The target is the leucine-responsive regulatory protein from Pseudomonadota.

Target sequence: MKRLGLDATDIRILGALQQHGPLSKSKLAEIANISATPCWARLDRLKAAGFIRGYHADIALERIADVTQVMVTVSLTHHRKADFDRFEDWVRRQDEITECVSTGGGMDYVMKTICPTLSAFQDLMQGMLNAELGVDRYMTYIATRVVKAGQPNIAKLAGSVPRDRTVRDPSEK

Starting minibinder sequence: MFRKFSEKELEQIVEIFVNDYRFNKGTSSFLEEFAEKFKSISYYYGNEKLFLKLLKKFLKKIKR

The two are predicted to dock like this:
């Protein structure tokens, strides 16, 4: 897949939206250091290109309930495509599993669960084992506190990608 | 802090770890990993006597 080049102004727009969510035309243009019309045109192009998938509220779950966060590592008995597909399909249907990544180095998956109670977590795990998903091993790590939860630095990540040499539209000054 | 666990919840945590141990067909070297899990929970509460209580319950249950 070829990457579309991003210039410094595009990076500032993406970073502003990452940090603040949706912004007014004037506020976004201010952060991007260009006039409002070309700023909004850039935003439309970034969205059309798929860089911005949407916006979500960041909800303070601890103010809603005494949530239980549990990390689980999983290894499957067999490592054929069908074995991975079966497990991953089950994972995608579970509301309590909020993240699941495939890993190397001894575990096949690391998943994050958020449950209203430990009983709900136990029910989730029993469901995993009852669904005959080919689980060989699993281990449970109960979260006691969140040390850091943050967003990636878009400017730093984009700096490791070849720069676009396309001439800028002069009207954006 | 995410939240504090009640006495009942701490017993549920012991059961969760017993299930982990039994499913994985644990060995003696594996027991050290579970001891660290109880130690981590106990330090969260600042109570080293809690560590020994939870570990003792765990060890009793896995020996059945």
């Amino acid at each position: 897949m070829k990457r579309l080049g991003l210039d410094a102004t595009d990076i500032r727009i993406l970073g502003a939206l990452q940090q603040h969510g949706p912004l007014s035309k004037s506020k976004l243009a201010e952060i991007a250091n260009i006039s409002a019309t070309p700023c909004w045109a850039r935003l439309d192009r970034l969205k059309a290109a798929g860089f911005i998938r949407g916006y979500h509220a960041d909800i303070a779950l601890e103010r809603i309930a005494d949530v239980t966060q549990v990390m689980v590592t999983v290894s499957l008995t067999h490592h054929r495509k069908a074995d991975f597909d079966r497990f991953e399909d089950w994972v995608r249907r579970q509301d309590e599993i909020t993240e699941c990544v495939s890993t190397g180095g001894g575990m096949d998956y690391v998943m994050k669960t958020i449950c209203p109670t430990l009983s709900a977590f136990q029910d989730l795990m029993q469901g995993m084992l009852n669904a005959e998903l080919g689980v060989d091993r699993y281990m449970t790590y109960i979260a006691t506190r969140v040390v850091k939860a943050g967003q990636p630095n878009i400017a730093k990540l984009a700096g490791s990608v070849p720069r676009d040499r396309t001439v800028r539209d002069p009207s954006e000054k | 802090m995410f939240r504090k666990f009640s006495e009942k919840e701490l017993e549920q945590i012991v059961e969760i770890f017993v299930n982990d141990y039994r499913f994985n067909k644990g060995t003696s070297s594996f027991l050290e990993e579970f001891a660290e899990k109880f130690k981590s929970i106990s330090y969260y509460y600042g109570n080293e006597k809690l560590f020994l209580k939870l570990l003792k319950k765990f060890l009793k249950k896995i020996k059945r």

All structures and binding effects here are model predictions, and experiments might show something different.

## Step 1: positions 12, 16 and 23

What happens when the binder has serine in place of Gln12, valine in place of Ile16 and tryptophan in place of Phe23? On the target, Gln12 touches Leu118 and hydrogen-bonds to Ser119, Ile16 meets Phe121, Gln122 and Thr140, and Phe23 lies against Leu129 and Val135 through Tyr138.

Predicted affinity is lower, so the starting design remains the incumbent, the best so far. The mutant cannot be placed reliably, and the loss cannot be assigned to any one of these first-helix mutations.

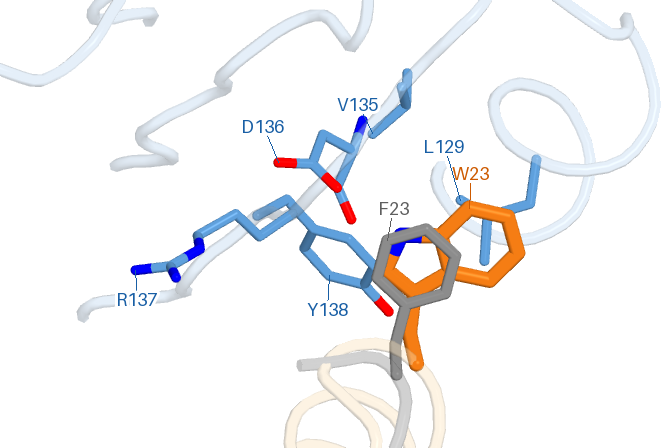
Tryptophan (orange) in place of binder Phe23 (gray), with target Leu129 and Val135 through Tyr138 in blue. Each close-up shows one of several predicted models, with close polar atoms joined by dashes; the description keeps to bonds found in a majority of the models.

## Step 2: position 33

How does the binder fare with serine in place of Glu33, a second-helix residue that hydrogen-bonds to target Tyr141?

The modelled interaction gets weaker, and the mutation is dropped. No dependable structure emerges, but serine may be too short to reach the tyrosine.

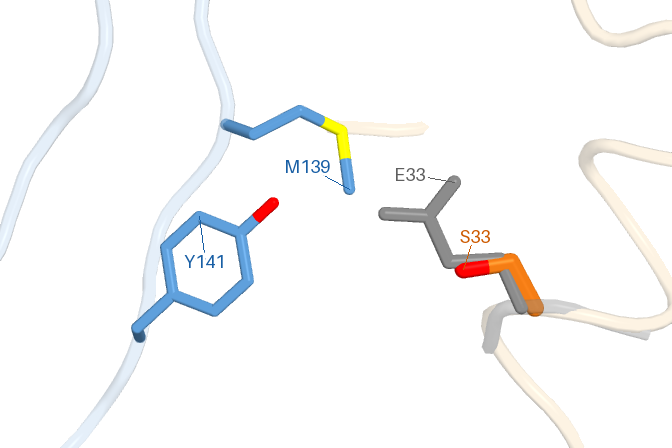
Serine in place of binder Glu33, with target Met139 and Tyr141.

## Step 3: position 20

What does tyrosine in place of Asp20 do? From the first helix, the aspartate touches target Tyr138 and Met139 and hydrogen-bonds to both the backbone and side chain of Thr140.

The predicted effect is strongly negative, and the incumbent stays. The mutant's position is uncertain, though a bulky ring probably cannot reproduce the small carboxylate's hydrogen bonds in the same space.

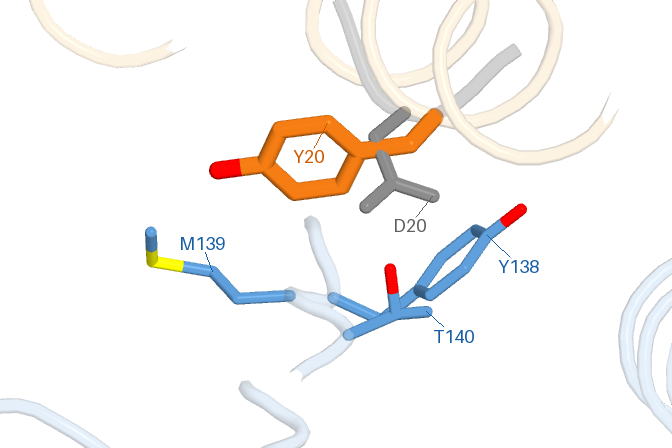
Tyrosine in place of binder Asp20, with target Tyr138, Met139 and Thr140.

## Step 4: positions 1, 33 and 44

What if serine in place of Glu33 comes with serine in place of Met1 and glutamate in place of Tyr44? Glu33 bonds to target Tyr141, Met1 grazes target Thr144 and Arg145, and Tyr44, in the second helix, rests against Thr144.

Predicted affinity is about the same, and nothing is carried forward. Ser33 loses the hydrogen bond and only brushes target Met139, which binder Lys37 stops touching. Ser1 remains peripheral, and Glu44 still meets Thr144. Since Ser33 alone is unfavorable, one or both companions may offset it.

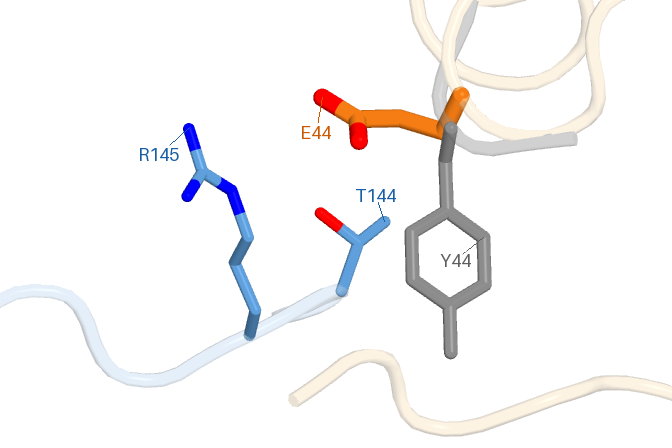
Glutamate in place of binder Tyr44, with target Thr144 and Arg145.

## Step 5: position 16

What comes of leucine in place of Ile16, which sits against target Phe121, Gln122 and Thr140?

Predicted affinity is lower, so isoleucine stays. The new contacts cannot be read with confidence. The two side chains share size and hydrophobicity, which suggests that the position of the branch matters here.

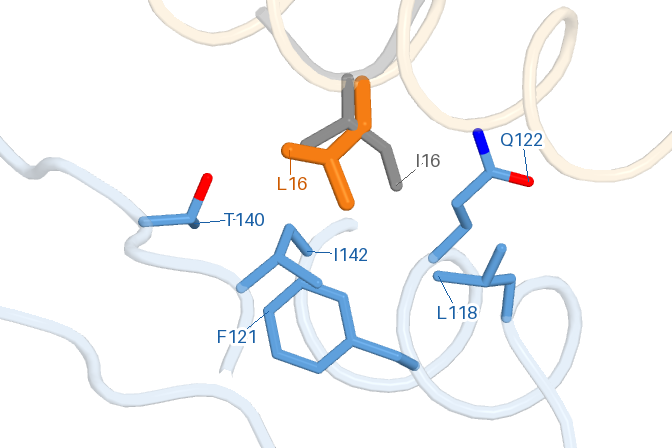
Leucine in place of binder Ile16, with target Leu118, Phe121, Gln122, Thr140 and Ile142.

## Step 6: position 20

How does glutamate in place of Asp20 compare? The aspartate contacts target Tyr138 and Met139 and hydrogen-bonds to Thr140.

The modelled interaction gets stronger, and this design becomes the incumbent. Glu20 keeps those interactions and also nestles against Thr140. Binder Glu33 gains contact with target Met139 while binder Phe34 and Lys37 lose it, and binder Ile16 no longer meets Thr140. The extra methylene may let the carboxylate reach its partners more comfortably.

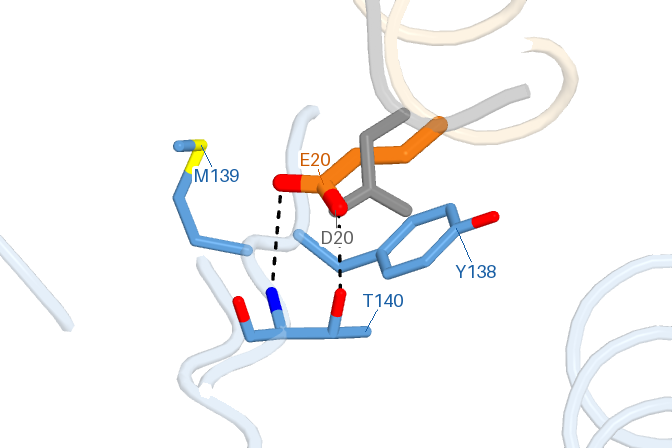
Glutamate in place of binder Asp20, with target Tyr138, Met139 and Thr140.

## Step 7: position 20

What about isoleucine in place of Glu20, which lies along target Tyr138, Met139 and Thr140 and hydrogen-bonds to the last of these?

The predicted effect is negative, and Glu20 is retained. Isoleucine touches the same residues without the hydrogen bonds. Binder Phe34 and Lys37 regain Met139, while binder Phe23 and Tyr44 lose target Asp136 and Arg145, respectively. Taken with the other variants at position 20, this suggests that a well-placed carboxylate offers more than nonpolar contact alone.

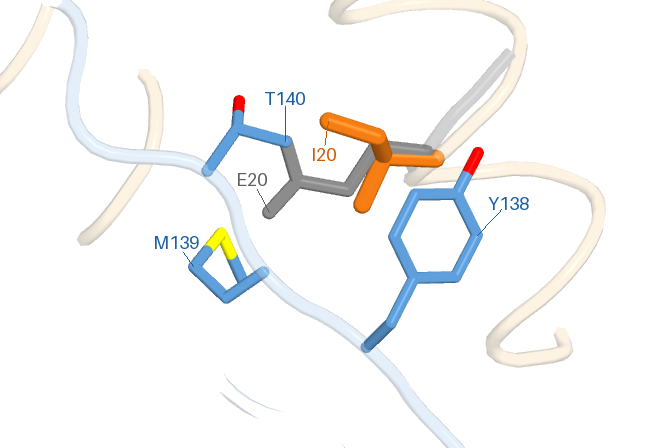
Isoleucine in place of binder Glu20, with target Tyr138, Met139 and Thr140.

## Step 8: positions 5, 12 and 24

What follows from aspartate in place of Phe5, tyrosine in place of Gln12 and tyrosine in place of Asn24? Phe5, in the binder's opening loop, touches target Leu118 and Ile142. Gln12 engages target Leu118 and Ser119, while Asn24 meets target Arg137 and hydrogen-bonds to the backbone of Tyr138.

Predicted affinity is much lower, and all three are discarded. No trustworthy arrangement is found. A charge beside hydrophobic residues or the loss of amide hydrogen bonds could each contribute.

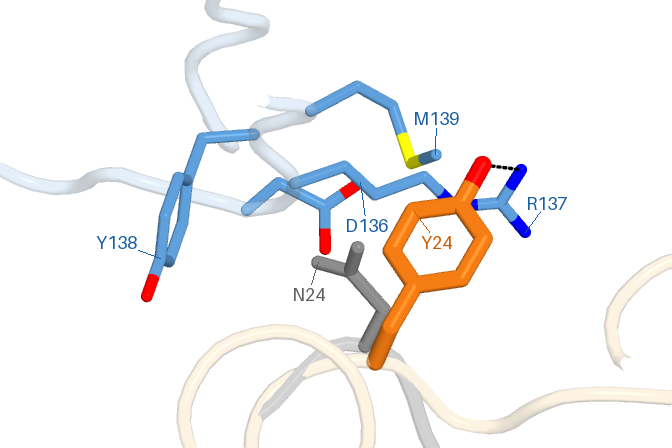
Tyrosine in place of binder Asn24, with target Asp136 through Met139.

## Step 9: position 30

What is the effect of aspartate in place of Phe30, a second-helix residue that leans on target Met139?

Predicted affinity is higher, and Asp30 joins Glu20 in the incumbent. The aspartate makes no lasting contact with the target. Binder Glu20 also loses its close packing with target Thr140, though not its hydrogen bonds, and binder Phe23 loses target Asp136. These contacts do not explain the gain.

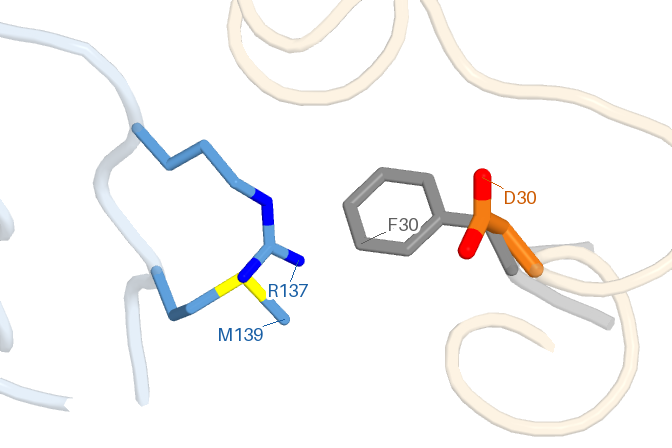
Aspartate in place of binder Phe30, with target Arg137 and Met139.

## Step 10: positions 12, 15 and 23

How does the design respond to aspartate in place of Gln12, arginine in place of Glu15 and leucine in place of Phe23? Gln12 engages target Leu118 and Ser119, Glu15 skims target Gln122, and Phe23 covers target Leu129, Val135 and Tyr138.

The modelled interaction gets much weaker, leaving the incumbent unchanged. The binding geometry is unresolved. Shorter side chains at 12 and 23 may miss their partners, but this step does not separate the three effects.

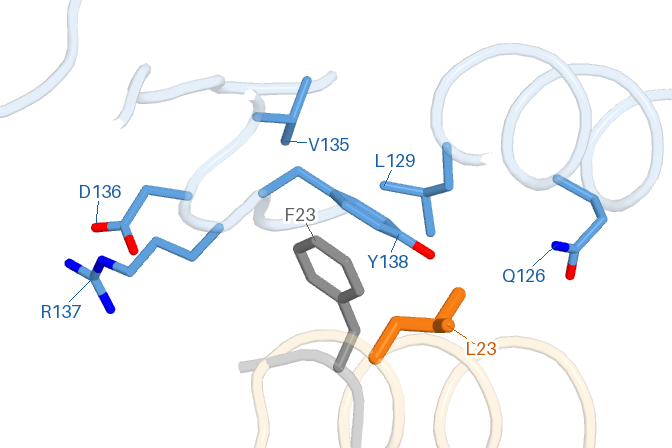
Leucine in place of binder Phe23, with target Gln126, Leu129 and Val135 through Tyr138.

## Step 11: positions 2, 9 and 24

What happens with glutamine in place of Phe2, alanine in place of Glu9 and aspartate in place of Asn24? Phe2 touches target Arg145, Glu9 touches target Leu118, and Asn24 meets target Arg137 while bonding to the Tyr138 backbone.

The predicted effect is strongly negative, and none is kept. The model cannot settle on a placement. Aspartate lacks asparagine's hydrogen-bond donor, which could matter, as could lost packing at the other two positions.

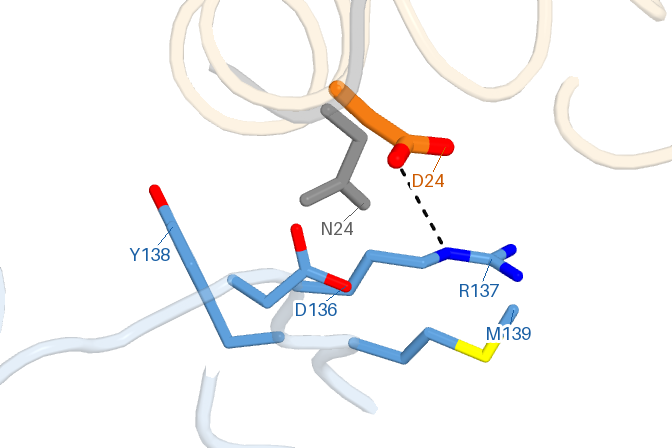
Aspartate in place of binder Asn24, with target Asp136 through Met139.

## Step 12: position 15

What does arginine in place of Glu15 do alone? The glutamate has only glancing contact with target Gln122.

Predicted affinity is lower, and Glu15 stays. Arginine brushes Gln122 just as lightly, so the contacts offer no explanation. The positive charge may be unfavorable here, and may contribute to the loss in step 10.

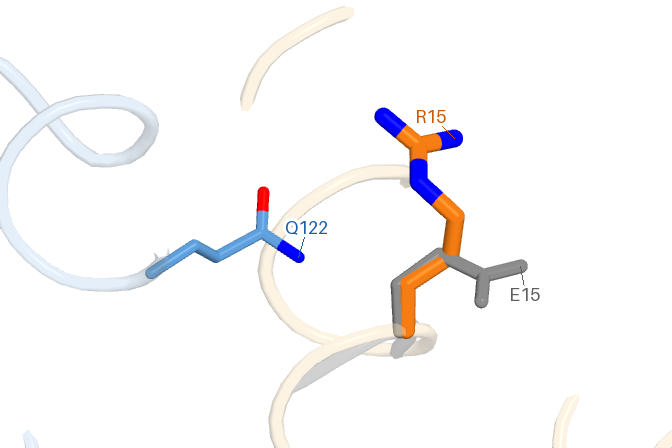
Arginine in place of binder Glu15, with target Gln122.

## Step 13: positions 17, 30 and 45

What comes of tyrosine in place of Phe17, leucine in place of Asp30 and asparagine in place of Tyr45? Phe17 rests on target Ile142, while the other two have no persistent target partner.

The modelled interaction is essentially unchanged, and the incumbent holds. Tyr17 keeps Ile142, Leu30 reaches target Met139, and Asn45 stays unengaged. Binder Glu20 and Phe23 gain packing, but binder Arg3 loses its hydrogen bond to the backbone of target Val67. The mutations may each be tolerated, or their effects may cancel.

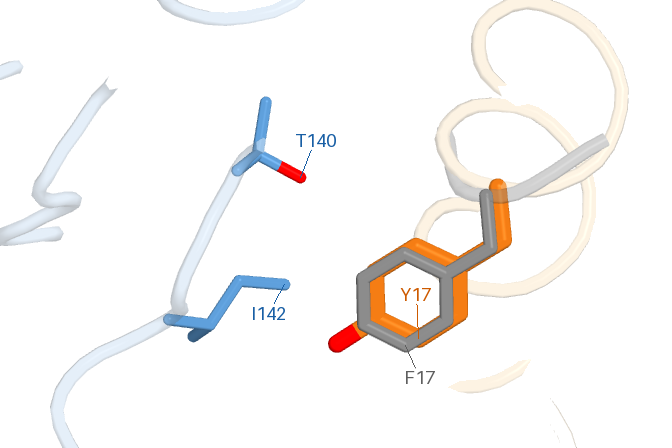
Tyrosine in place of binder Phe17, with target Thr140 and Ile142.

## Step 14: position 15

How does the binder fare with glutamine in place of Glu15, which just grazes target Gln122?

The predicted effect is neutral, and the mutation is not adopted. Glutamine makes the same faint contact. The negative charge therefore seems dispensable, and arginine's penalty more likely comes from its positive charge or size.

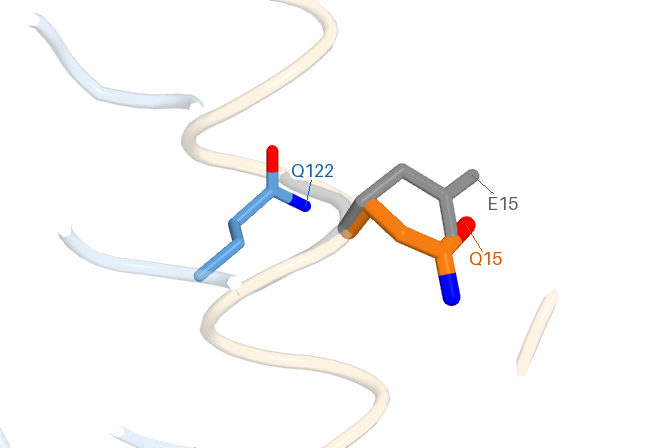
Glutamine in place of binder Glu15, with target Gln122.

## Step 15: position 19

What about lysine in place of Asn19, a first-helix residue in marginal contact with target Tyr138?

Predicted affinity stays about level, so Asn19 remains. Lys19 hydrogen-bonds to target Gln126, and binder Gln12 gains a bond to target Gln122. Such bonds may do little more than replace those with water.

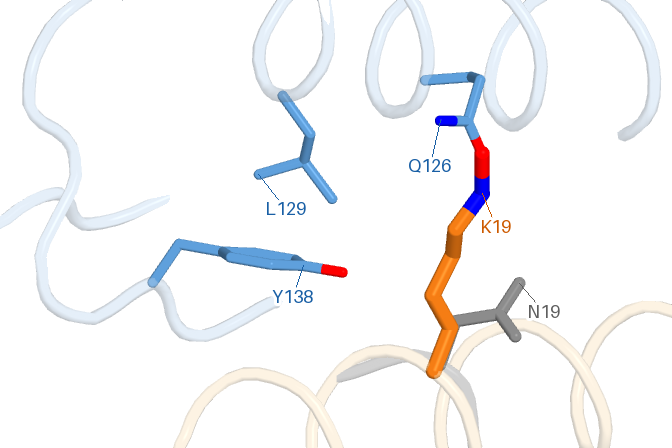
Lysine in place of binder Asn19, with target Gln126, Leu129 and Tyr138.

## Step 16: positions 9, 23 and 24

What follows from alanine in place of Glu9, arginine in place of Phe23 and serine in place of Asn24? Glu9 meets target Leu118, Phe23 covers target Leu129, Val135 and Tyr138, and Asn24 engages target Arg137 and the Tyr138 backbone.

The modelled interaction gets far weaker, and the set is dropped. There is no reliable structure to inspect. Arginine may suit the hydrophobic patch poorly and serine may fall short of the backbone, but no mutation is tested separately.

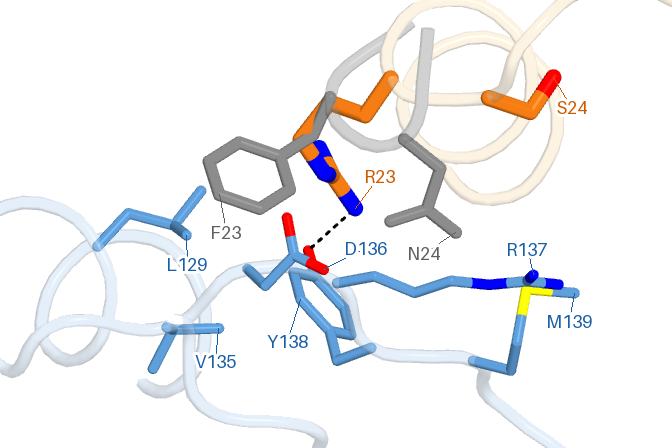
Arginine in place of binder Phe23 and serine in place of Asn24, with target Leu129 and Val135 through Met139.

## Step 17: positions 1, 39 and 44

What is the effect of serine in place of Met1, arginine in place of Lys39 and glutamate in place of Tyr44? Met1 skims target Glu62 and Thr144 through Val146, Lys39 has no stable target contact, and Tyr44 now only brushes Thr144.

The predicted effect is positive, and all three enter the incumbent. Glu44 sits against Thr144 and hydrogen-bonds to it, Ser1 stays peripheral, and Arg39 is unengaged. Binder Glu33 loses its bond to target Tyr141. The new hydrogen bond is a plausible contributor, though no variant isolates it.

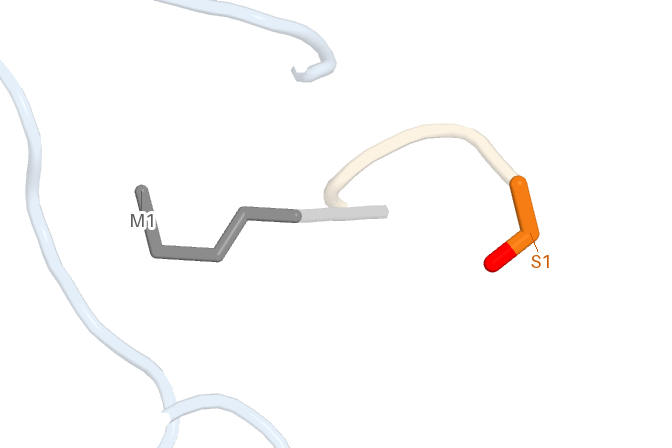
Serine in place of binder Met1, with the old binder laid onto the new pose and no target residue near enough to draw.

## What the predictions favor

The best design overall carries Ser1, Glu20, Asp30, Arg39 and Glu44. Its predicted affinity is much higher than the starting design's, and its interface is modelled with confidence.

Final sequence: SFRKFSEKELEQIVEIFVNEYRFNKGTSSDLEEFAEKFRSISYEYGNEKLFLKLLKKFLKKIKR

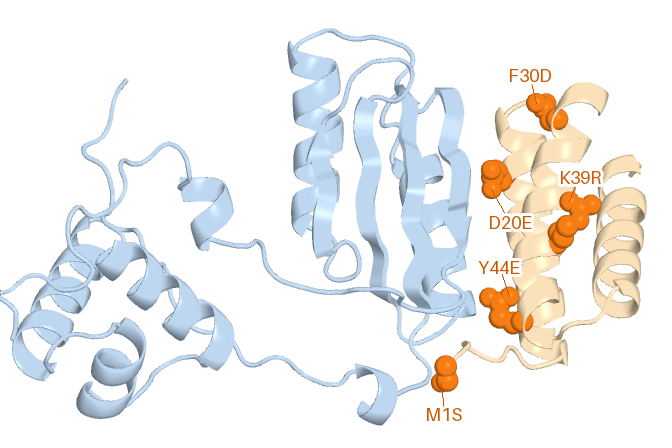
The whole final complex, with the target pale blue, the binder pale orange and the side chains that differ from the start as orange spheres.

The binder's opening loop and first helix carry most of the modelled interface. The predictions favor keeping hydrophobic side chains there: Phe5 and Ile13 against target Leu118 and Ile142, Phe17 against Ile142, Ile16 against target Phe121 and Gln122, and Phe23 against target Leu129, Val135 and Tyr138. Of these, only Ile16 is tested alone, and even leucine is disfavored in its place.

They also favor hydrogen-bonding partners along the target's strand and neighboring loops. The clearest case is a carboxylate at binder position 20, preferably glutamate, facing target Thr140. Binder Asn24 and Lys37 bond to the same strand's backbone, while binder Arg3 and Glu44 engage target Thr144, with Arg3 also reaching target Asp66 through Thr68. On the target's helix, Ser119 pairs with binder Gln12. Aspartate is preferred over phenylalanine at binder position 30, for reasons the contacts leave open.

The predictions argue against tyrosine or isoleucine at binder position 20, arginine at 15 and serine alone at 33. They also favor leaving Gln12, Phe23 and Asn24 in place, since every combination that alters any of them has lower predicted affinity.